The target is the quinol monooxygenase YgiN from Oryzihumus, an enzyme, and the binder is a nanobody, a single antibody domain that reaches its target mainly through three loops, CDR1, CDR2 and CDR3. Every structure and every binding outcome described here is computed; none has been measured at the bench.

Target sequence: MTVLVEMDMPMPRELIEALGDKMGVHTKAPEGLVSHVLSETGEGCHVMDIWDSPEMFERFRDSELVPQMMSFLQERGMTPPEHLPDPKYTPVYDLVRGS

Starting binder sequence: QVQLQESGGGLEQPGGSLRLSCATSGVLFAFFRIGWYRQAPGKQRELVATFRLGGGTEYADFVEGRFTISRDNAKNTVYLQMNGLRPEDTAVYYCHAATFDFSRWKTEDYWGQGTQVTVSS

This is the structural model for those sequences.
């Protein structure tokens, strides 16, 4: 079932952008990603994605996002978090693409 | 417990040059931002130049190509080459580093004690 995946990432935009650059997300979208929206907040960033299913997001998270983030942090001598922010899943029953 | 120590400040004539150094106790790769700020008397501290984690540099508009930030990763040292100095460049120059603490999800900022740069009028 198509889902809205939301996460609050209380980390600097520069770190999020550098990780995205390392992963190449802007050159090839992961399988199952419908849209990716990243907005800046006063305390970090808010992720608002639409995925074809929670399982496809979780597969991407576990097989690509987490390993790439761990490699990125290790290359920089940075301690990884014990826990990532928890995603909030909301079913999407209507999606209209603008022009 | 990152420690930053600036050096290289001093008195110069307009049009002169100075090279500032910032020795760090930390590994430069661990900072997602490291660079230089300055503060003139009665003014707010302002960015001069910084390295960003994504591999780029950022310069304030007032630099106008006169200053160059560089680093030596083996020595954990960042430099600011200042050319074409003007009286307006007179300020205390501070080394600044930012890390991110993933256990607290918080930015940690570190500042040196500053080095005085004075450009005669």
């Amino acid at each position: 079932m198509t889902v809205l995946v939301e996460m609050d990432m209380p980390m600097p935009r520069e770190l999020i952008e550098a990780l995205g650059d390392k992963m190449g997300v802007h050159t090839k979208a992961p399988e199952g990603l419908v849209s990716h929206v990243l907005s800046e907040t006063g305390e970090g960033c808010h992720v608002m994605d639409i995925w074809d299913s929670p399982e496809m997001f979780e597969r991407f998270r576990d097989s690509e996002l987490v390993p790439q983030m761990m490699s990125f942090l290790q290359e920089r001598g940075m301690t990884p978090p014990e826990h990532l922010p928890d995603p909030k899943y909301t079913p999407v029953y209507d999606l209209v693409r603008g022009s | 417990q990152v420690q930053l120590q600036e050096s290289g400040g001093g008195l110069e004539q307009p049009g002169g040059s100075l090279r500032l150094s910032c020795a760090t106790s930390g590994v430069l790769f661990a900072f997602f931002r490291i660079g230089w700020y300055r503060q003139a008397p009665g003014k707010q501290r302002e960015l001069v130049a910084t390295f960003r984690l994504g591999g780029g540099t950022e310069y304030a508009d007032f630099v106008e190509g006169r200053f160059t930030i560089s680093r030596d990763n083996a020595k954990n040292t960042v430099y600011l080459q200042m050319n074409g100095l003007r009286p307006e460049d007179t300020a205390v120059y501070y080394c600044h580093a930012a890390t991110f603490d993933f256990s607290r999800w918080k930015t940690e900022d570190y500042w040196g004690q500053g080095t005085q740069v004075t450009v005669s009028s």

Residue numbers simply count along each chain, so they differ from the usual antibody numbering schemes.

The starting design lies over a target surface built from the loop at P10, M11 and P12, the helix carrying E14, L15 and A18, a second helix ending near R76, and the loops around M78, P81 and P85. From CDR1, the binder's F32 rests on P12, E14 and L15, while its R33 forms a salt bridge with E14. From CDR2, L53 lies against L15, A18, F72 and R76. CDR3 supplies three aromatic residues: F100 over P10, M11, P12 and L15; F102 among M11, L73, M78 and P81; and W105 against P10, M11, P81 and P85. Each variant below changes one or two residues of the running best, and only a predicted improvement replaces it.

## Variant 1: F29T + T107P

Two binder loops change here. F29, in CDR1, has only a glancing contact with the target's R76, and T107, in CDR3, has a similarly slight one with P12. The substitutions put a small polar residue at 29 and a rigid, nonpolar one at 107.

The result is a plain predicted gain, and this variant becomes the running best. T29 now lies against R76 and its side chain hydrogen-bonds to that residue's backbone, while P107 has no lasting contact with the target. Nearby, F102 gains L15 as F32 lets go of it. The new hydrogen bond is a likely contributor, since threonine has a hydroxyl and phenylalanine does not, but the pair was modelled together and the share of each is unknown.

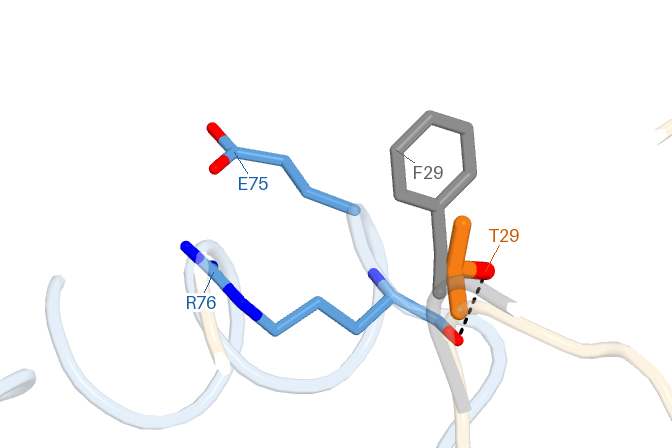
Close-up of F29T near the target's E75 and R76, with the old side chain in gray, the new one in orange and the target's residues in blue. Here and below, any dashes link polar atoms that lie close in one sampled model; the text counts only contacts that most of the models share.

## Variant 2: F100L

F100 sits in CDR3 and covers P10, M11, P12 and L15 on the target. Leucine keeps the side chain nonpolar but gives up the aromatic ring.

The prediction is a large loss, so the running best stays. The model does not settle on a trustworthy placement for L100, which means its new contacts cannot be read. A reasonable inference is that leucine, smaller and without a ring, covers this patch of prolines and nonpolar side chains less well.

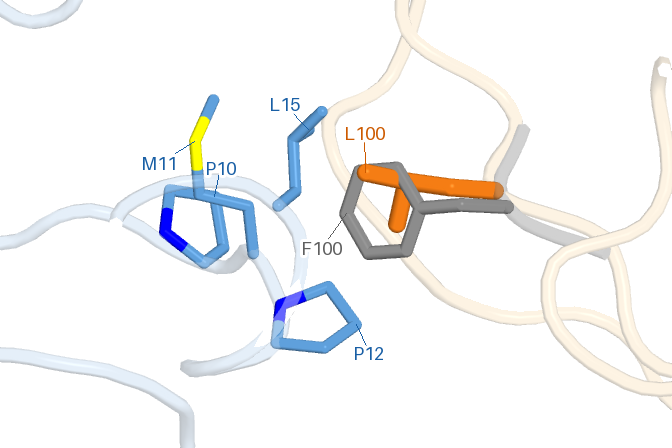
Close-up of F100L, with the target's P10, M11, P12 and L15.

## Variant 3: F102I

The neighboring aromatic, F102, reaches M11, L15, L73, M78 and P81. Isoleucine is also greasy, but it is branched and has no ring. Is a nonpolar character enough here, or does the shape count too?

A large predicted loss follows, and the substitution is not carried forward. The pose of I102 is too uncertain to describe. Since the two residues are both nonpolar, the outcome suggests that the size or flat shape of phenylalanine matters at this spot.

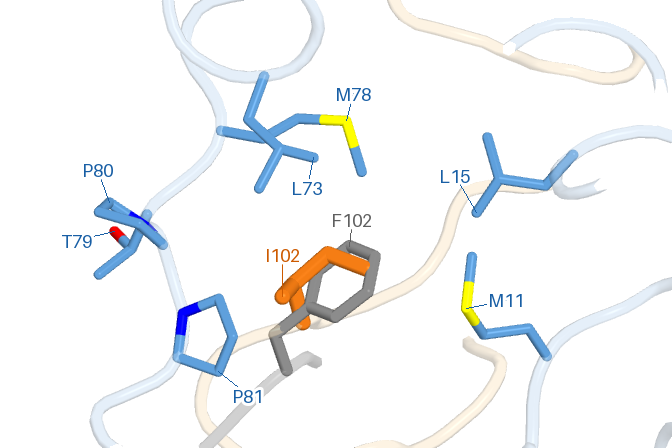
Close-up of F102I, with the target's M11, L15, L73, M78, T79, P80 and P81.

## Variant 4: L53I + F102D

This variant returns to F102, now replaced by a charged aspartate, and also alters L53 in CDR2, which lies against L15 and A18. The change at 53 is mild, swapping one nonpolar side chain for another of equal size.

Predicted binding suffers a large loss, leaving the running best in place. Neither new residue has a dependable position in the model. A negative charge is poorly suited to the nonpolar surroundings of F102, which may explain much of the result, though the pair does not show what L53I does alone.

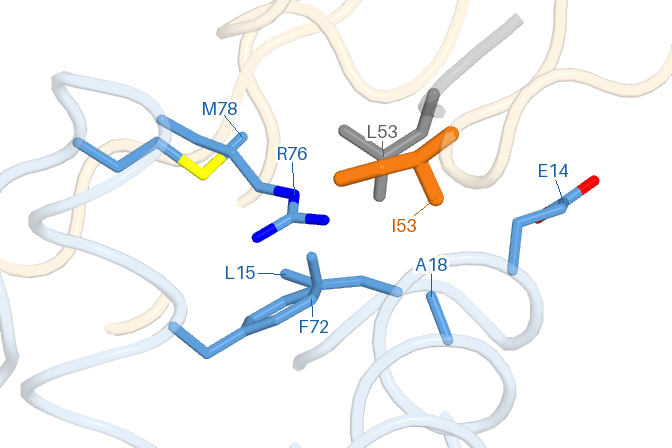
Close-up of L53I, with the target's E14, L15, A18, F72, R76 and M78.

## Variant 5: A30M + F32Y

Both substitutions fall in CDR1. A30 meets the target through its backbone, which hydrogen-bonds to the backbone of R76. F32 touches P12. Methionine lengthens the side chain at 30, and tyrosine adds a hydroxyl to the ring at 32.

This is a plain predicted gain, and the variant becomes the running best. M30 keeps the same backbone hydrogen bond, while Y32 covers E14 and L15 as well as P12. The wider reach of Y32 fits the improvement, perhaps because tyrosine combines a ring with a polar end and so suits a mixed surface. Even so, the two changes arrive together, and M30 may also contribute.

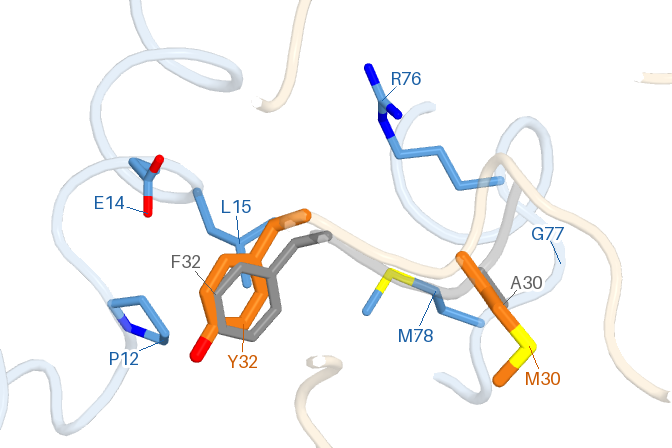
Close-up of A30M and F32Y, with the target's P12, E14, L15, R76, G77 and M78.

## Variant 6: Y32F + F100L

Here Y32 goes back to phenylalanine, and F100 again becomes leucine. In the running best, Y32 lies on P12, E14 and L15, while F100 covers P10, M11, P12 and L15.

The outcome is a large predicted loss, and neither change is kept. The model gives no reliable position for F32 or L100. Since F100L was enough for a large predicted loss by itself in an earlier background, it may account for this one too; the cost of removing the tyrosine hydroxyl remains unresolved.

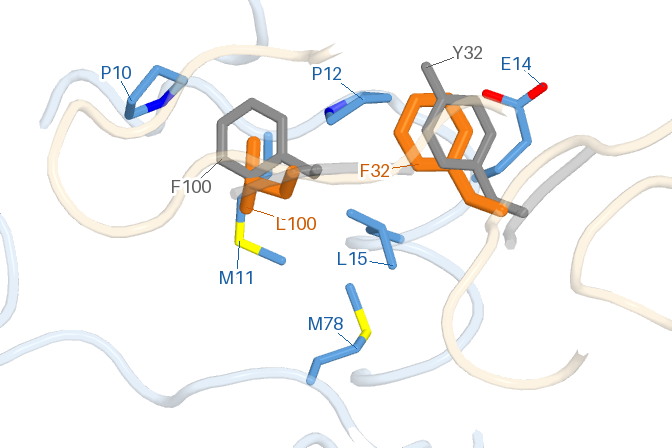
Close-up of Y32F and F100L, with the target's P10, M11, P12, E14, L15 and M78.

## Variant 7: T29F + M30A

Position 29 regains its original phenylalanine and position 30 its original alanine. What stands to change is T29's set of contacts with R76: one hydrogen bond from the T29 backbone, another from its side chain to the R76 backbone, and close packing. M30 contributes its backbone hydrogen bond to the same target residue.

Predicted binding falls by a large margin, so the running best is unchanged. The placement of both new residues is doubtful. Phenylalanine cannot replace the side-chain hydrogen bond of threonine, which is one plausible cause, but the pair does not separate that from the loss of methionine.

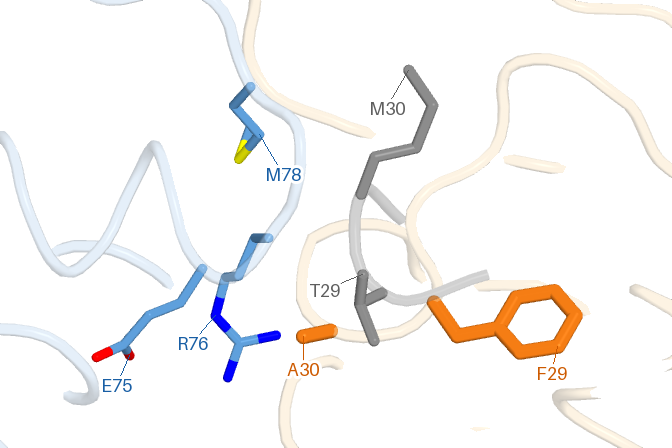
Close-up of T29F and M30A near the target's E75, R76 and M78, with the variant laid onto the earlier design's pose.

## Variant 8: T29F + M30G

The same two positions change, this time with glycine at 30, which removes the side chain altogether. The starting contacts are as before: T29 holds R76 by two hydrogen bonds and by packing, and M30 holds it through the backbone.

Again the prediction is a large loss, and the running best stands. This time the contacts can be read. F29 still lies against R76, but both of T29's hydrogen bonds are gone; G30 keeps its backbone bond, and W105 picks up M9. The missing hydrogen bonds at 29 fit the loss, although glycine's added flexibility could also play a part.

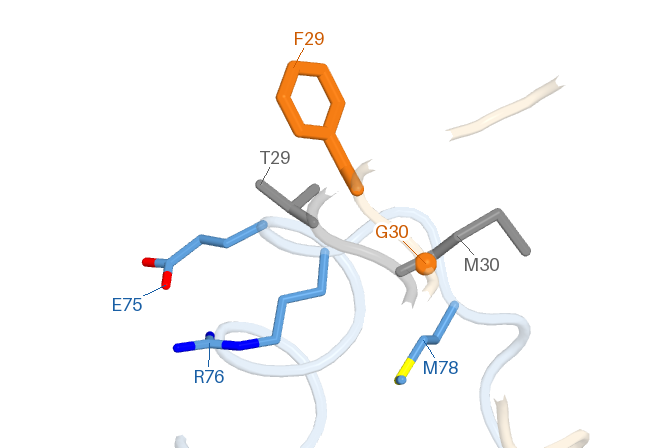
Close-up of T29F and M30G, with the target's E75, R76 and M78.

## Variant 9: F100W + W105V

Two CDR3 aromatics change at once. F100 covers P10, M11, P12 and L15. W105 lies against P10, M11, P81, L84 and P85, and its side chain hydrogen-bonds to the backbone of H83. One position receives a larger ring, the other loses its ring entirely.

Predicted binding stays about level, so the running best is retained. W100 touches M11, P12 and E43, and its side chain hydrogen-bonds to the backbone of P10. V105 keeps only P10. Elsewhere F102 gains T79, Y32 loses L15 and L53 loses A18. The new tryptophan may offset what the smaller valine gives up, but the pair cannot prove it.

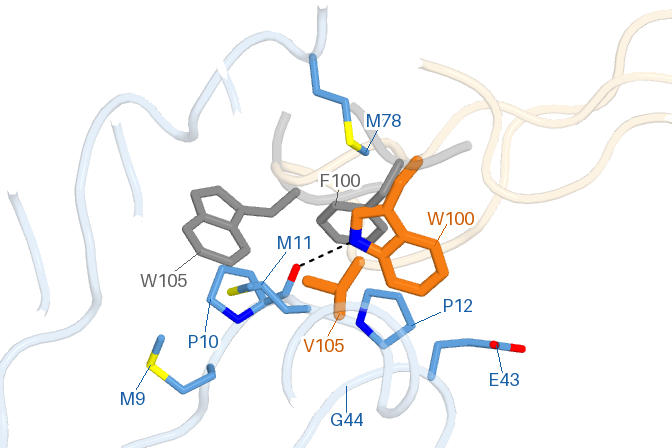
Close-up of F100W and W105V, with the target's M9, P10, M11, P12, E43, G44 and M78.

## Variant 10: T29W

This single substitution tests position 29 without a partner. T29 packs against R76 and hydrogen-bonds to it through both backbone and side chain; tryptophan brings a much larger aromatic group.

A plain predicted loss results, and T29 stays in the running best. W29 retains the packing and its own backbone hydrogen bond to R76, but the side-chain bond is absent, as is M30's backbone bond to the same residue. The likely lesson is that extra bulk here does not repay the lost polar contacts.

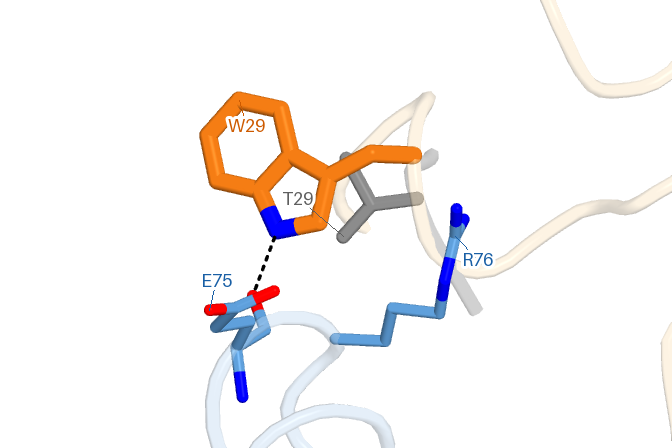
Close-up of T29W, with the target's E75 and R76.

## Variant 11: L53D

L53 in CDR2 rests on L15, A18 and R76, a mixture of nonpolar and positively charged surface. Aspartate swaps grease for a negative charge. Which part of the surroundings will dominate?

The predicted effect is close to nil, and the running best is kept. D53 forms a salt bridge with R76 in place of leucine's packing. T29 loses its backbone hydrogen bond to R76, and W105 trades M11 for M9. The new charge pairing probably compensates for the lost nonpolar contact.

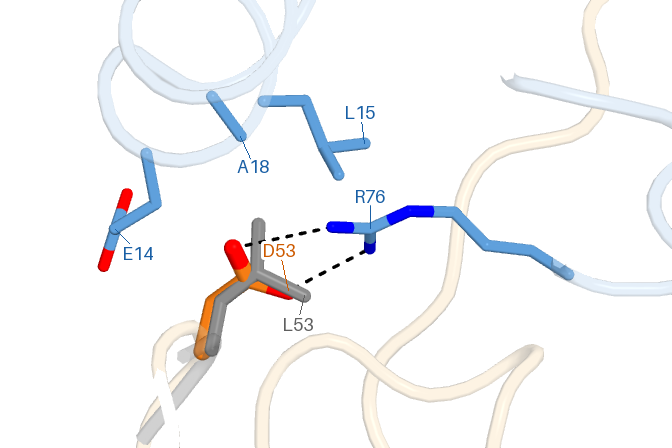
Close-up of L53D, with the target's E14, L15, A18 and R76.

## Variant 12: M30G + R33S

Two CDR1 residues shrink. M30 hydrogen-bonds through its backbone to that of R76, and R33 forms the salt bridge with E14. Serine is polar but uncharged and short.

The prediction shows a large loss, and the substitutions are set aside. G30 keeps its backbone bond, but S33 has no lasting contact, and T29 loses all of its contacts with R76. W105 gains M9. Losing the charge pairing with E14 is a plausible cause, though the change at 30 and the disturbance at T29 cloud the picture.

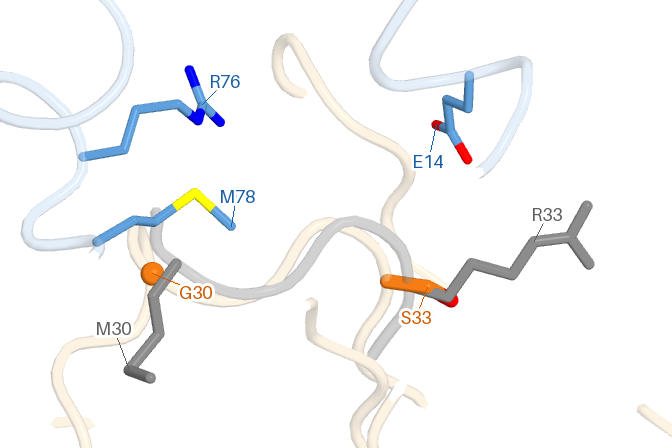
Close-up of M30G and R33S, with the target's E14, R76 and M78.

## Variant 13: S103A

S103 lies in CDR3 between larger neighbors and only brushes the target's T79. Alanine removes its hydroxyl and leaves a side chain of similar size.

There is no clear predicted change, so the running best remains. A103 has the same faint contact with T79. W105 gains M9, and T29 loses its backbone hydrogen bond to R76. With so little contact at 103 to begin with, a small effect is unsurprising.

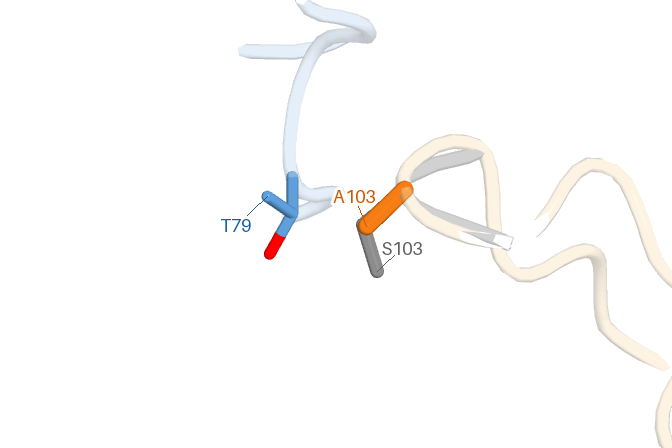
Close-up of S103A, with the target's T79.

## Variant 14: G55K

G55, in CDR2, has no lasting contact with the target. Lysine gives this position a long side chain with a positive charge.

The variant earns a plain predicted gain and becomes the running best. K55 forms a salt bridge with E17, and the binder's R52 now forms one with E14. W105 exchanges M11 for M9, while L53 lets go of L15. Because this is a single substitution, the gain belongs to it, and the likely reason is the match between a positive side chain and an acidic stretch of the target.

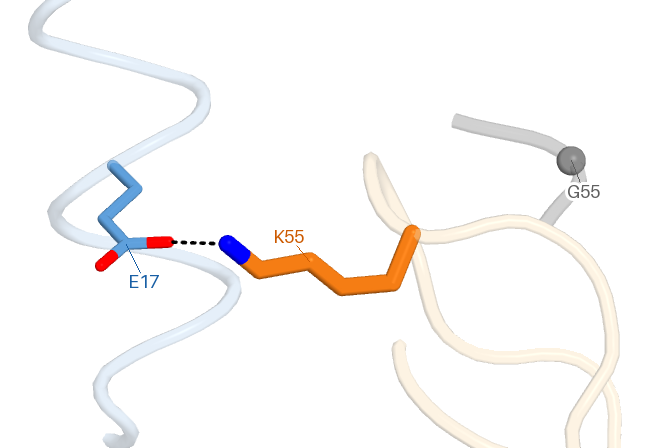
Close-up of G55K near the target's E17, with the old binder laid onto the new pose.

## Variant 15: T29L + Y32V

Both CDR1 residues become aliphatic. T29 holds R76 by packing and two hydrogen bonds, and Y32 lies over P12, E14 and L15.

Predicted binding drops sharply, a large loss that leaves the running best as it was. Neither L29 nor V32 can be placed with confidence. The pair removes a hydroxyl at each position and the ring at 32, so a loss is chemically reasonable, but its division between them is unknown.

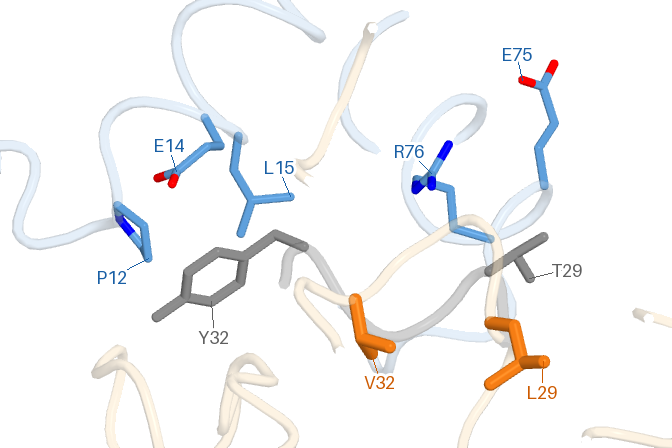
Close-up of T29L and Y32V near the target's P12, E14, L15, E75 and R76, with the variant laid onto the earlier design's pose.

## Variant 16: F102Q

F102 now touches M11, L15, M69, L73, M78 and P81. Glutamine has a fair length but is polar and has no ring.

Another large predicted loss appears, and F102 is retained. Q102 makes only a faint contact with T79, and the whole nonpolar set is gone. A polar side chain is probably a poor match for such greasy surroundings.

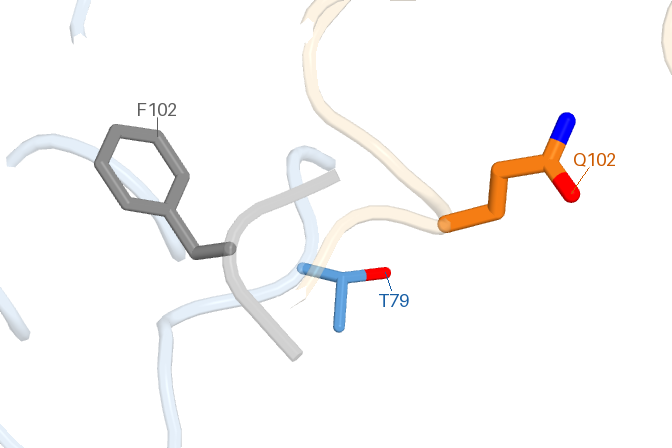
Close-up of F102Q near the target's T79, with the old binder laid onto the new pose.

## Variant 17: M30F + W105F

M30 contacts R76 through its backbone. W105 packs against M9, P10, P81, L84 and P85, and its side chain hydrogen-bonds to the backbone of H83. Phenylalanine enlarges the first side chain and trims the second.

The pair brings a plain predicted loss, so the running best persists. F30 moves onto G77 and M78 but loses the backbone bond to R76. F105 keeps only P10 and P81. T29 also loses its side-chain hydrogen bond, and F102 loses M69. Phenylalanine is smaller than tryptophan and cannot form its side-chain hydrogen bond, which may matter, though the change at 30 is entangled with it.

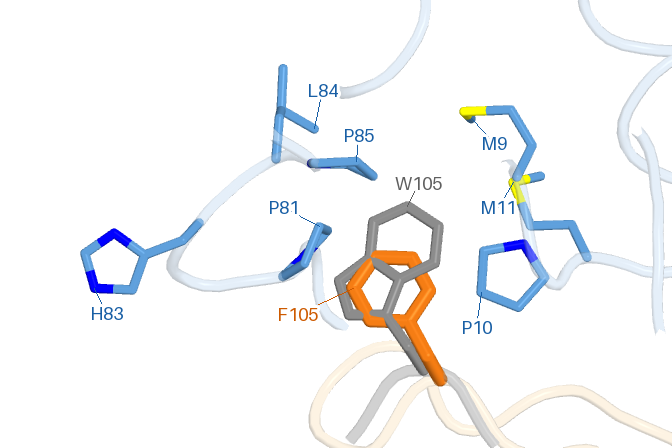
Close-up of W105F, with the target's M9, P10, M11, P81, H83, L84 and P85.

## Variant 18: Y32S + S103W

Here a ring leaves CDR1 and another enters CDR3. Y32 covers P12, E14 and L15; S103 has faint contacts with T79, P80 and P81.

The trade yields a plain predicted loss and is not adopted. S32 still touches the same three target residues, and W103 packs against T79, P81 and E82. Yet T29 loses its packing and side-chain hydrogen bond at R76, and M30 swaps its backbone bond there for contact with M78. V27 moves onto R76. Serine offers less surface than tyrosine, and the weakened hold on R76 also fits the result; the two causes cannot be separated.

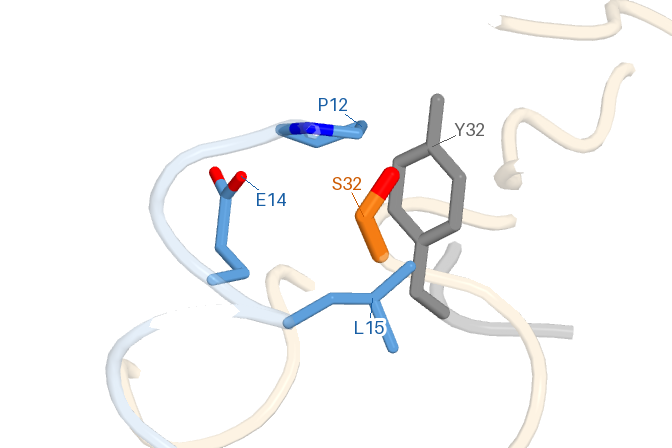
Close-up of Y32S, with the target's P12, E14 and L15.

## Variant 19: T29D + R33S

T29 contacts R76 through packing and two hydrogen bonds, and R33 pairs with E14. Aspartate places a negative charge near the target's arginine, while serine removes a positive one near its glutamate.

Predicted binding is essentially unchanged, and the running best is not replaced. D29 keeps the packing and the backbone hydrogen bond to R76 but not the side-chain one. S33 has no lasting contact; M30 loses its bond to R76, and W105 its bond to H83. One possible explanation is that R52 still offers E14 a positive partner, but the contacts do not settle why these losses cost so little.

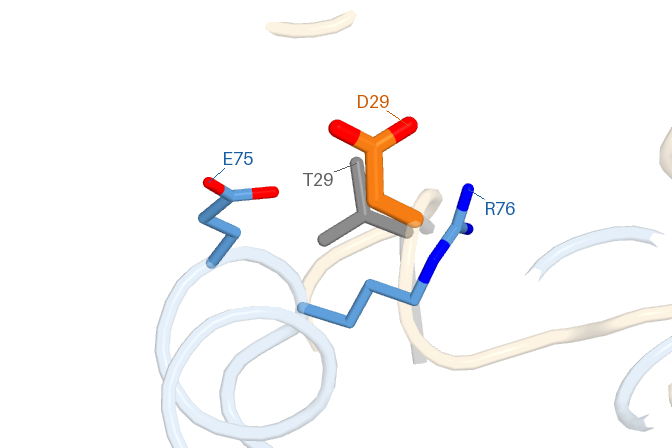
Close-up of T29D, with the target's E75 and R76.

## The overall best design

The overall best is the G55K variant, which carries F29T, T107P, A30M, F32Y and G55K together. Its predicted gain over the starting design is large, and its modelled interface is held with moderate confidence.

Final binder sequence: QVQLQESGGGLEQPGGSLRLSCATSGVLTMFYRIGWYRQAPGKQRELVATFRLGKGTEYADFVEGRFTISRDNAKNTVYLQMNGLRPEDTAVYYCHAATFDFSRWKPEDYWGQGTQVTVSS

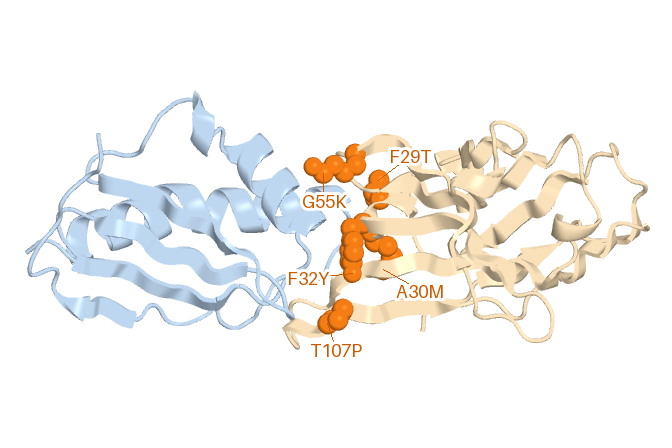
The whole final complex, with the target in pale blue, the binder in pale orange and the side chains that differ from the start as orange spheres.

## What this target wants from a binder

The predictions favor an aromatic core in CDR3. F102 is the clearest case: isoleucine and glutamine each bring a large predicted loss alone, and aspartate does so in a pair. Its nonpolar setting, around M11, L73, M78 and P81, favors keeping phenylalanine. At 100 a ring also looks important, since leucine fails in the predictions by itself, while tryptophan is tolerated alongside a change at 105. W105 makes broad contacts, but its own value is unresolved: valine appears in a level pair and phenylalanine in a losing one.

Around R76, position 29 favors a small polar residue that can hydrogen-bond. Tryptophan is predicted to be worse alone, and phenylalanine and leucine accompany large losses in pairs; aspartate is tolerated in one pair. Position 30 meets R76 through its backbone, so the benefit of methionine's side chain is unproven. Tyrosine at 32 suits the mixed surface of P12, E14 and L15, though it was never tested alone.

The acidic helix favors positive charge. K55 facing E17 has the firmest support, as a single substitution with a predicted gain. Arginines at 33 and 52 can both pair with E14, but the evidence on losing R33 is mixed. Position 53 is more forgiving, accepting leucine against nonpolar surface or aspartate against R76. Position 103 shows little sensitivity to losing its hydroxyl, and nothing here supports filling it with a large ring.

What the predictions advise against, then, is polar or ringless replacements at 102, leucine at 100, and bulky nonpolar groups at 29.